The target was the DH domain of human Alsin: GYIASLHELATTERRFYSKLSDIKSQILRPLLSLENLGTTTTVQLLQEVASRFSKLCYLIGQHGASLSSFLHGVKEARSLVILKHSSLFLDSYTEYCTSITNFLVMGGFQLLAKPAIDFLNKNQELLQDLSEVNDENTQLMEILNTLFFLPIRRLHNYAKVLLKLATCFEVASPEYQKLQDSSSCYECLALHLGRK

The starting design was a 70-residue minibinder: MTEEQFEAFKEEAEKKVDDFLAEHDGDFDEDEESSILKEVIDSFYPYLADEFKDEIFDYLDELFERIENN

The two are predicted to dock like this:
Amino acid sequence: GYIASLHELATTERRFYSKLSDIKSQILRPLLSLENLGTTTTVQLLQEVASRFSKLCYLIGQHGASLSSFLHGVKEARSLVILKHSSLFLDSYTEYCTSITNFLVMGGFQLLAKPAIDFLNKNQELLQDLSEVNDENTQLMEILNTLFFLPIRRLHNYAKVLLKLATCFEVASPEYQKLQDSSSCYECLALHLGRK
Amino acid sequence: MTEEQFEAFKEEAEKKVDDFLAEHDGDFDEDEESSILKEVIDSFYPYLADEFKDEIFDYLDELFERIENN
């Protein structure tokens, strides 16, 4: 039912938050700390990616914490942040997608200086684990692309769970309509960003 | 980010929240709430990727609580 679906969402959101936190702390932060990362333009584009990634990570963490607080009786039922603040989430995903797309169009990770490439190669097993790429022969650049598009892929999961939650209400109810509309927004965005 | 920069951004965010609450007199919808939350988060945009500034996110939690409790 409704509560069971919220527990599932909370569990997967906490797991996803942990993965994004690991990407930030173990990949992005050390990479951006290197003295010679690349050209000024490349560094600025990657810093934009990291800033938008950090914003998403914060929002996802808040979502998971709010769900947990509700399910343990600490907060009211209005703690479903992806529904309550859907425009904030959708805008943040769009901004992130723009940042990663701009970075990749300019050459992306292939334009990084040797110390940065060496760092990424040394961490290839970690990158593969975080990206959930199953093929051990996948090249580093493909692993990186998969990894930084994981947040975009999560949008489908939000659309799916919102639709599942909607089925707990009467079709004529305002709750159903709000959940259905939000689900459609997340799915529409996921399809739009995935075509790029 | 220096301590002086962090304090300046906090002062800017505080002003935005204060102005928002005064303008709406505590009467705002979810879209308006989402808008001010976005504006506050974006006040720290240049430093969101900063390696060790959990203080930024702790401060954001305080501001969000002010908005929610009004």

Every structure and binding outcome here was predicted by computation, and none was measured.

The first variant carried F64W, in the binder's third helix, where the phenylalanine rested against target Y58. In the predictions, the change seemed to help greatly, and it became the running best. The tryptophan kept Y58 and also reached target L59 and Q62, probably because its larger ring covered surface that phenylalanine left exposed.

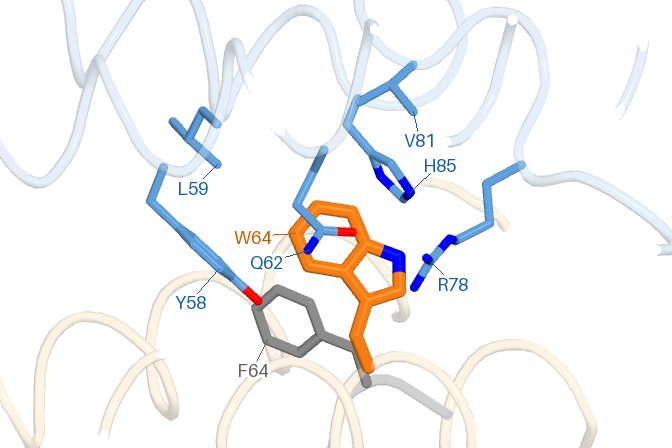
Binder edit F64W near target Y58, L59 and Q62, with the old side chain gray, the new one orange and target residues blue. In every panel, a dashed line is a polar contact in that particular model; the text counts only contacts that most of the models share.

Next came Y45K, W64F and E68A together. Binder Y45, in the second helix, touched target E48, S51 and R52; W64 held the patch we just met; and E68 formed a salt bridge with target R78. For predicted binding, the trio was very harmful, and it was dropped. The binder could no longer be placed reliably, leaving no contacts to interpret. Losing the large ring and putting lysine near target R52 may both have contributed.

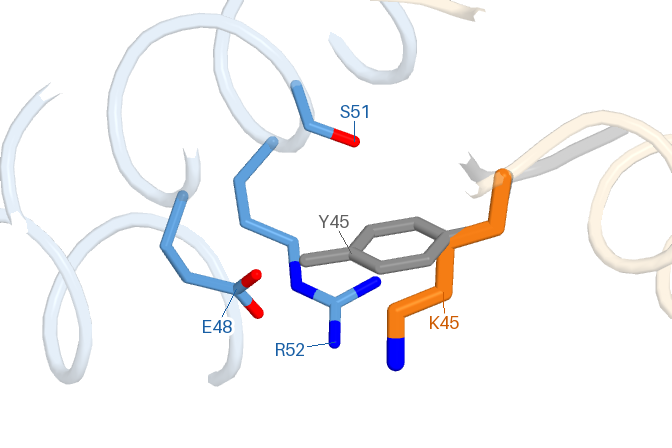
Binder edit Y45K beside target E48, S51 and R52.

F57E replaced a third-helix phenylalanine that leaned on target Y58. Its computed effect on binding was essentially null, so the running best stood. The glutamate still lay against Y58 and added a salt bridge to target K24, while binder D61 lost its hydrogen bond to target Q62. Perhaps gains and losses cancelled.

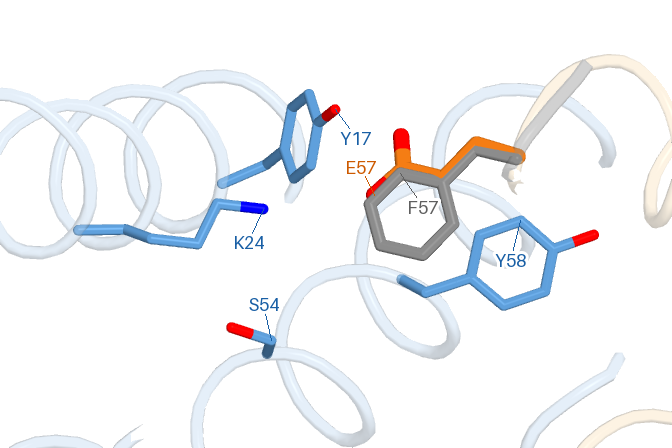
Binder edit F57E with target Y17, K24, S54 and Y58.

F57E then returned alongside E30D and K53S. Binder E30, in the second helix, touched target K84 and paired with K178; binder K53, in the third, sat against target K24 and near R29. The predicted verdict was beneficial, and all three edits were carried forward. D30 kept the old contacts, E57 again paired with K24, and S53 hydrogen-bonded to K24 and R29. Removing a positive charge from between two others plausibly helped, though K53S was never tested alone.

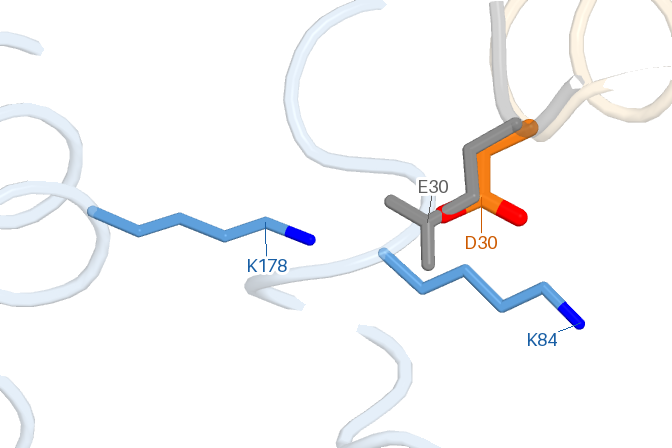
Binder edit E30D with target K84 and K178.

Y45W enlarged the ring that lay across target E48, S51 and R52 and hydrogen-bonded to E48. The binder bearing it was predicted to stick about as well as the running best, and the tyrosine stayed. Tryptophan touched the same residues without that hydrogen bond, so extra bulk apparently bought little here.

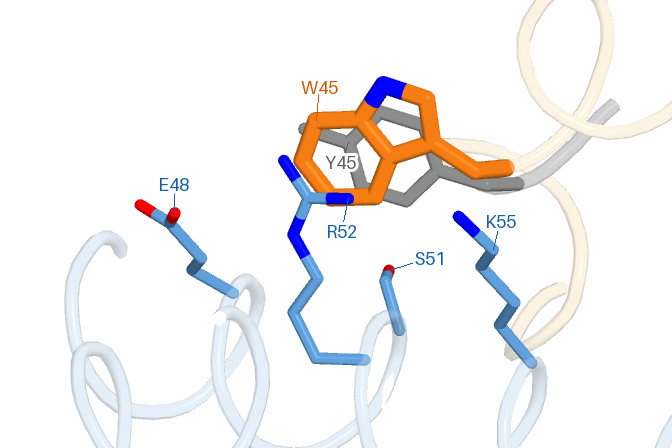
Binder edit Y45W near target E48, S51, R52 and K55.

E68D shortened an acid near the end of the third helix, one that lay against target R78 in a salt bridge. Predicted binding after this edit was weaker, and it was set aside. The aspartate paired with target K75 instead, and binder D30 lost its bridge to target K178. Since the charge was unchanged, reach was probably what mattered.

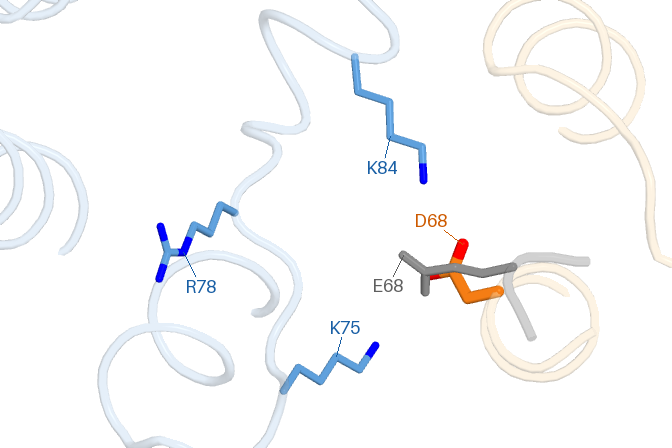
Binder edit E68D with target K75, R78 and K84.

Y45P took away the tyrosine that touched target E48, S51 and R52. The change seemed to do next to nothing to modelled binding, and it was not kept. Proline made no lasting contact, while binder L37 and K38 picked up target L88 and D91, respectively. The tyrosine's contacts were apparently dispensable, or made up for elsewhere.

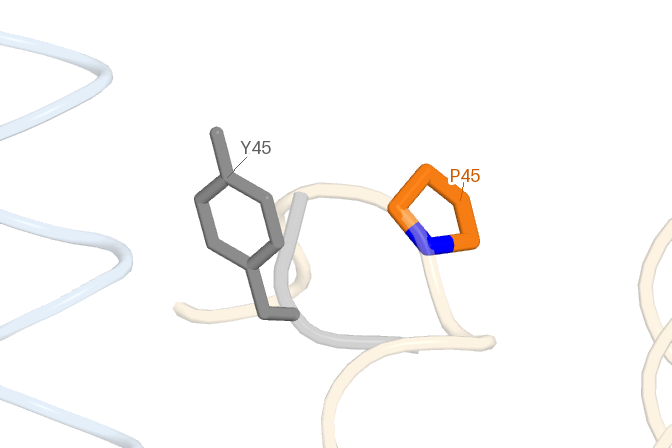
Binder edit Y45P, with the old binder laid onto the new pose and no target residue near enough to draw.

D61F replaced a third-helix aspartate that hydrogen-bonded to target Y58 and Q62. For predicted binding, the edit was inconsequential, and the aspartate remained. The phenylalanine settled against target Y58, G61 and Q62, suggesting that packing could stand in for hydrogen bonds, although several contacts elsewhere shifted too.

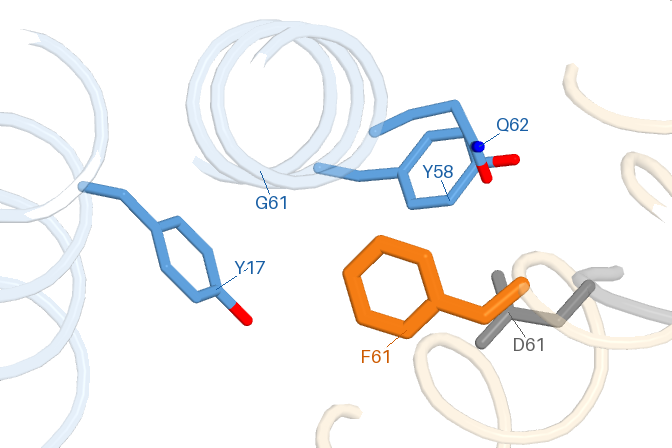
Binder edit D61F beside target Y58, G61 and Q62.

Then came W64F on its own. By now the tryptophan touched target Y58, L59, Q62 and V81. The computed effect on binding was strongly unfavorable, so W64 stayed. Phenylalanine held Y58 and Q62 but lost L59 and V81, which pointed to those hydrophobic contacts as the larger ring's advantage.

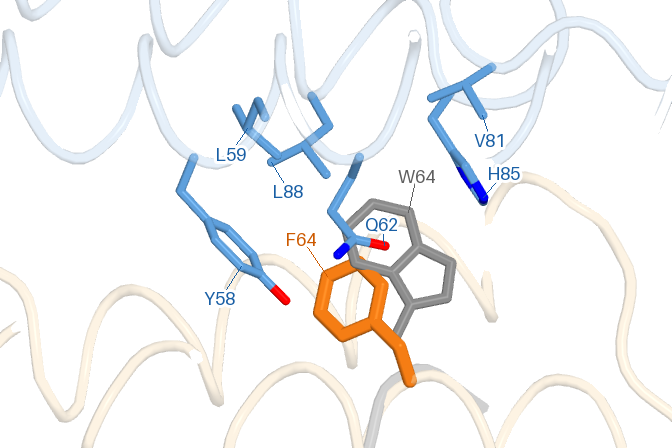
Binder edit W64F among target Y58, L59, Q62 and V81.

S53Q lengthened the side chain that hydrogen-bonded to target K24 and R29. The predicted verdict was no real change, and serine was retained. Glutamine kept the bond to R29 and rested against K24, so either neutral polar residue seemed to suit this basic patch.

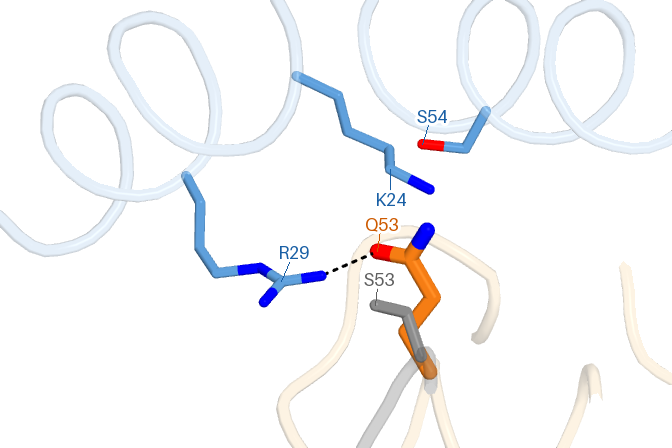
Binder edit S53Q with target K24, R29 and S54.

The next variant combined S34I, Y45Q and A49D. In the second helix, S34 hydrogen-bonded to target H85, and Y45 lay over target E48, S51 and R52; in the following loop, A49 touched target A50. This binder was expected to stick less well than the running best, and it was discarded. I34 contacted H85 without the hydrogen bond. Q45 bonded to target S51 and R52 and touched K55, while D49 kept A50 and gained a backbone hydrogen bond with target R29. Binder D30 also lost its bridge to target K178. The lost polar contacts may have mattered, but no single edit could be blamed.

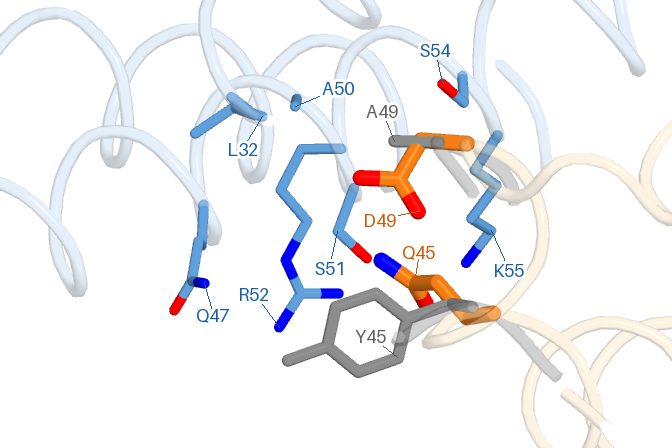
Binder edits Y45Q and A49D near target A50, S51, R52 and K55.

Y45L put a branched aliphatic side chain where the tyrosine met target E48, S51 and R52. Predicted binding was stronger, and this became the running best. Leucine gave up E48, nestled against target S51, R52 and K55, and made a backbone hydrogen bond with S51. It may have fitted the hydrocarbon stems of R52 and K55 better than the bulky aromatics or polar side chains did, while offering contact that proline could not.

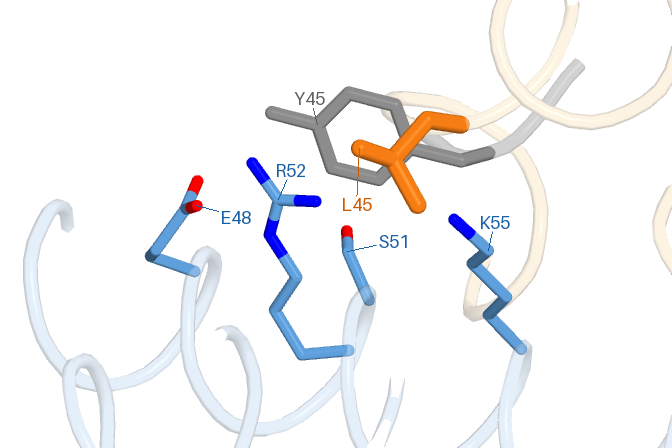
Binder edit Y45L near target E48, S51, R52 and K55.

L21I, S35A and E55R changed one residue in each binder helix, none in sustained contact with the target. Together they seemed to do nothing appreciable to computed binding, and they were left behind. The new residues also stayed off the target, which probably explained it, although binder E65 gained a salt bridge to target K75.

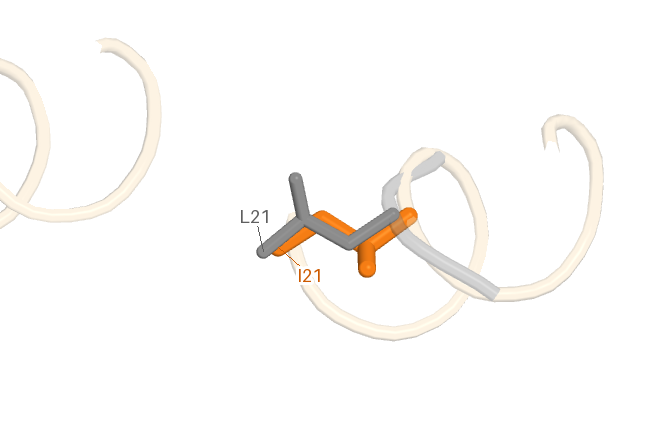
Binder edit L21I, with no target residue close enough to draw.

W64L put leucine where the tryptophan spanned target Y58, L59, Q62 and V81. For modelled binding, this was harmful, and the tryptophan was kept. Like phenylalanine, leucine reached only Y58 and Q62. Being hydrophobic was apparently not enough without the breadth to cover L59 and V81.

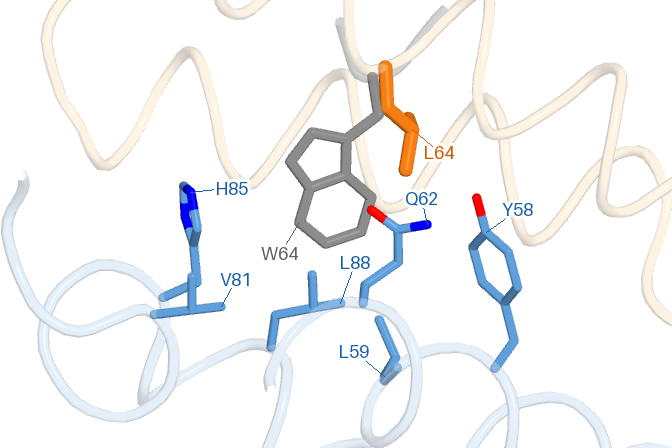
Binder edit W64L among target Y58, L59, Q62 and V81.

K38Q neutralized a second-helix lysine that touched target L88, paired with E95 and sat near the like-charged K55. Its predicted effect was about null, so the running best stood. Glutamine kept L88 and hydrogen-bonded to K55, but gave up the salt bridge. Relieving a repulsion probably offset losing an attraction.

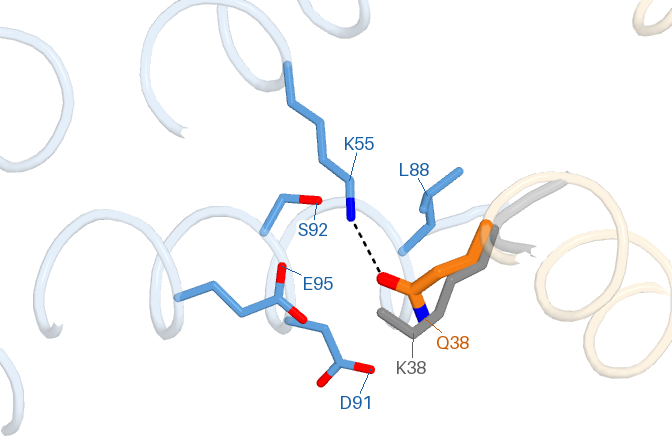
Binder edit K38Q with target K55, L88 and E95.

F9L and E11D altered first-helix residues with no stable target contact, and with them came D54E, where a third-helix aspartate only grazed target R29. The computed verdict was inconsequential, and the edits were not adopted. None of the replacements engaged the target steadily, which likely explained the lack of effect.

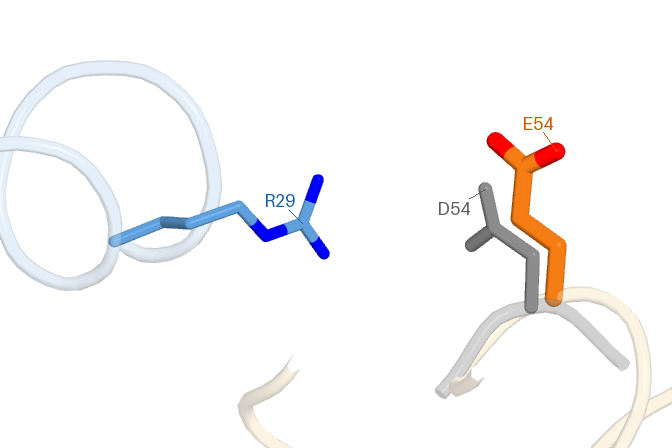
Binder edit D54E near target R29.

The best design overall therefore carried E30D, Y45L, K53S, F57E and F64W, and was predicted to bind far better than the start, with a confidently modelled interface.

Its sequence was: MTEEQFEAFKEEAEKKVDDFLAEHDGDFDDDEESSILKEVIDSFLPYLADEFSDEIEDYLDELWERIENN

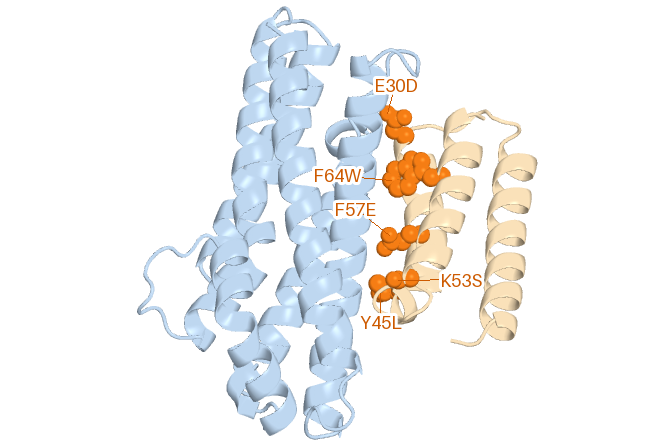
The whole final complex, with the target pale blue, the binder pale orange and side chains that differ from the start as orange spheres.

So what did this target want? The predictions favored, above all, tryptophan at binder position 64, spanning target Y58, L59, Q62 and V81, with binder I41, E57, L60 and D61 gathered around that same Y58. They also favored leucine at 45, against target S51, R52 and K55, and glutamate at 68, apparently for its length.

Around that core, the target presented many positive charges. The favored binder met them with acids at 30, 33, 42 and 57, and with a neutral hydrogen-bonding residue at 53, though the individual benefit of these was not established. Positions 38, 57 and 61 tolerated quite different chemistry, and edits away from the interface brought no predicted gain.

What the predictions argued against was a smaller side chain at 64 or a shorter acid at 68. More tentatively, since these were only tested in combination, they discouraged lysine at 45 or 53, beside the target's own positive charges.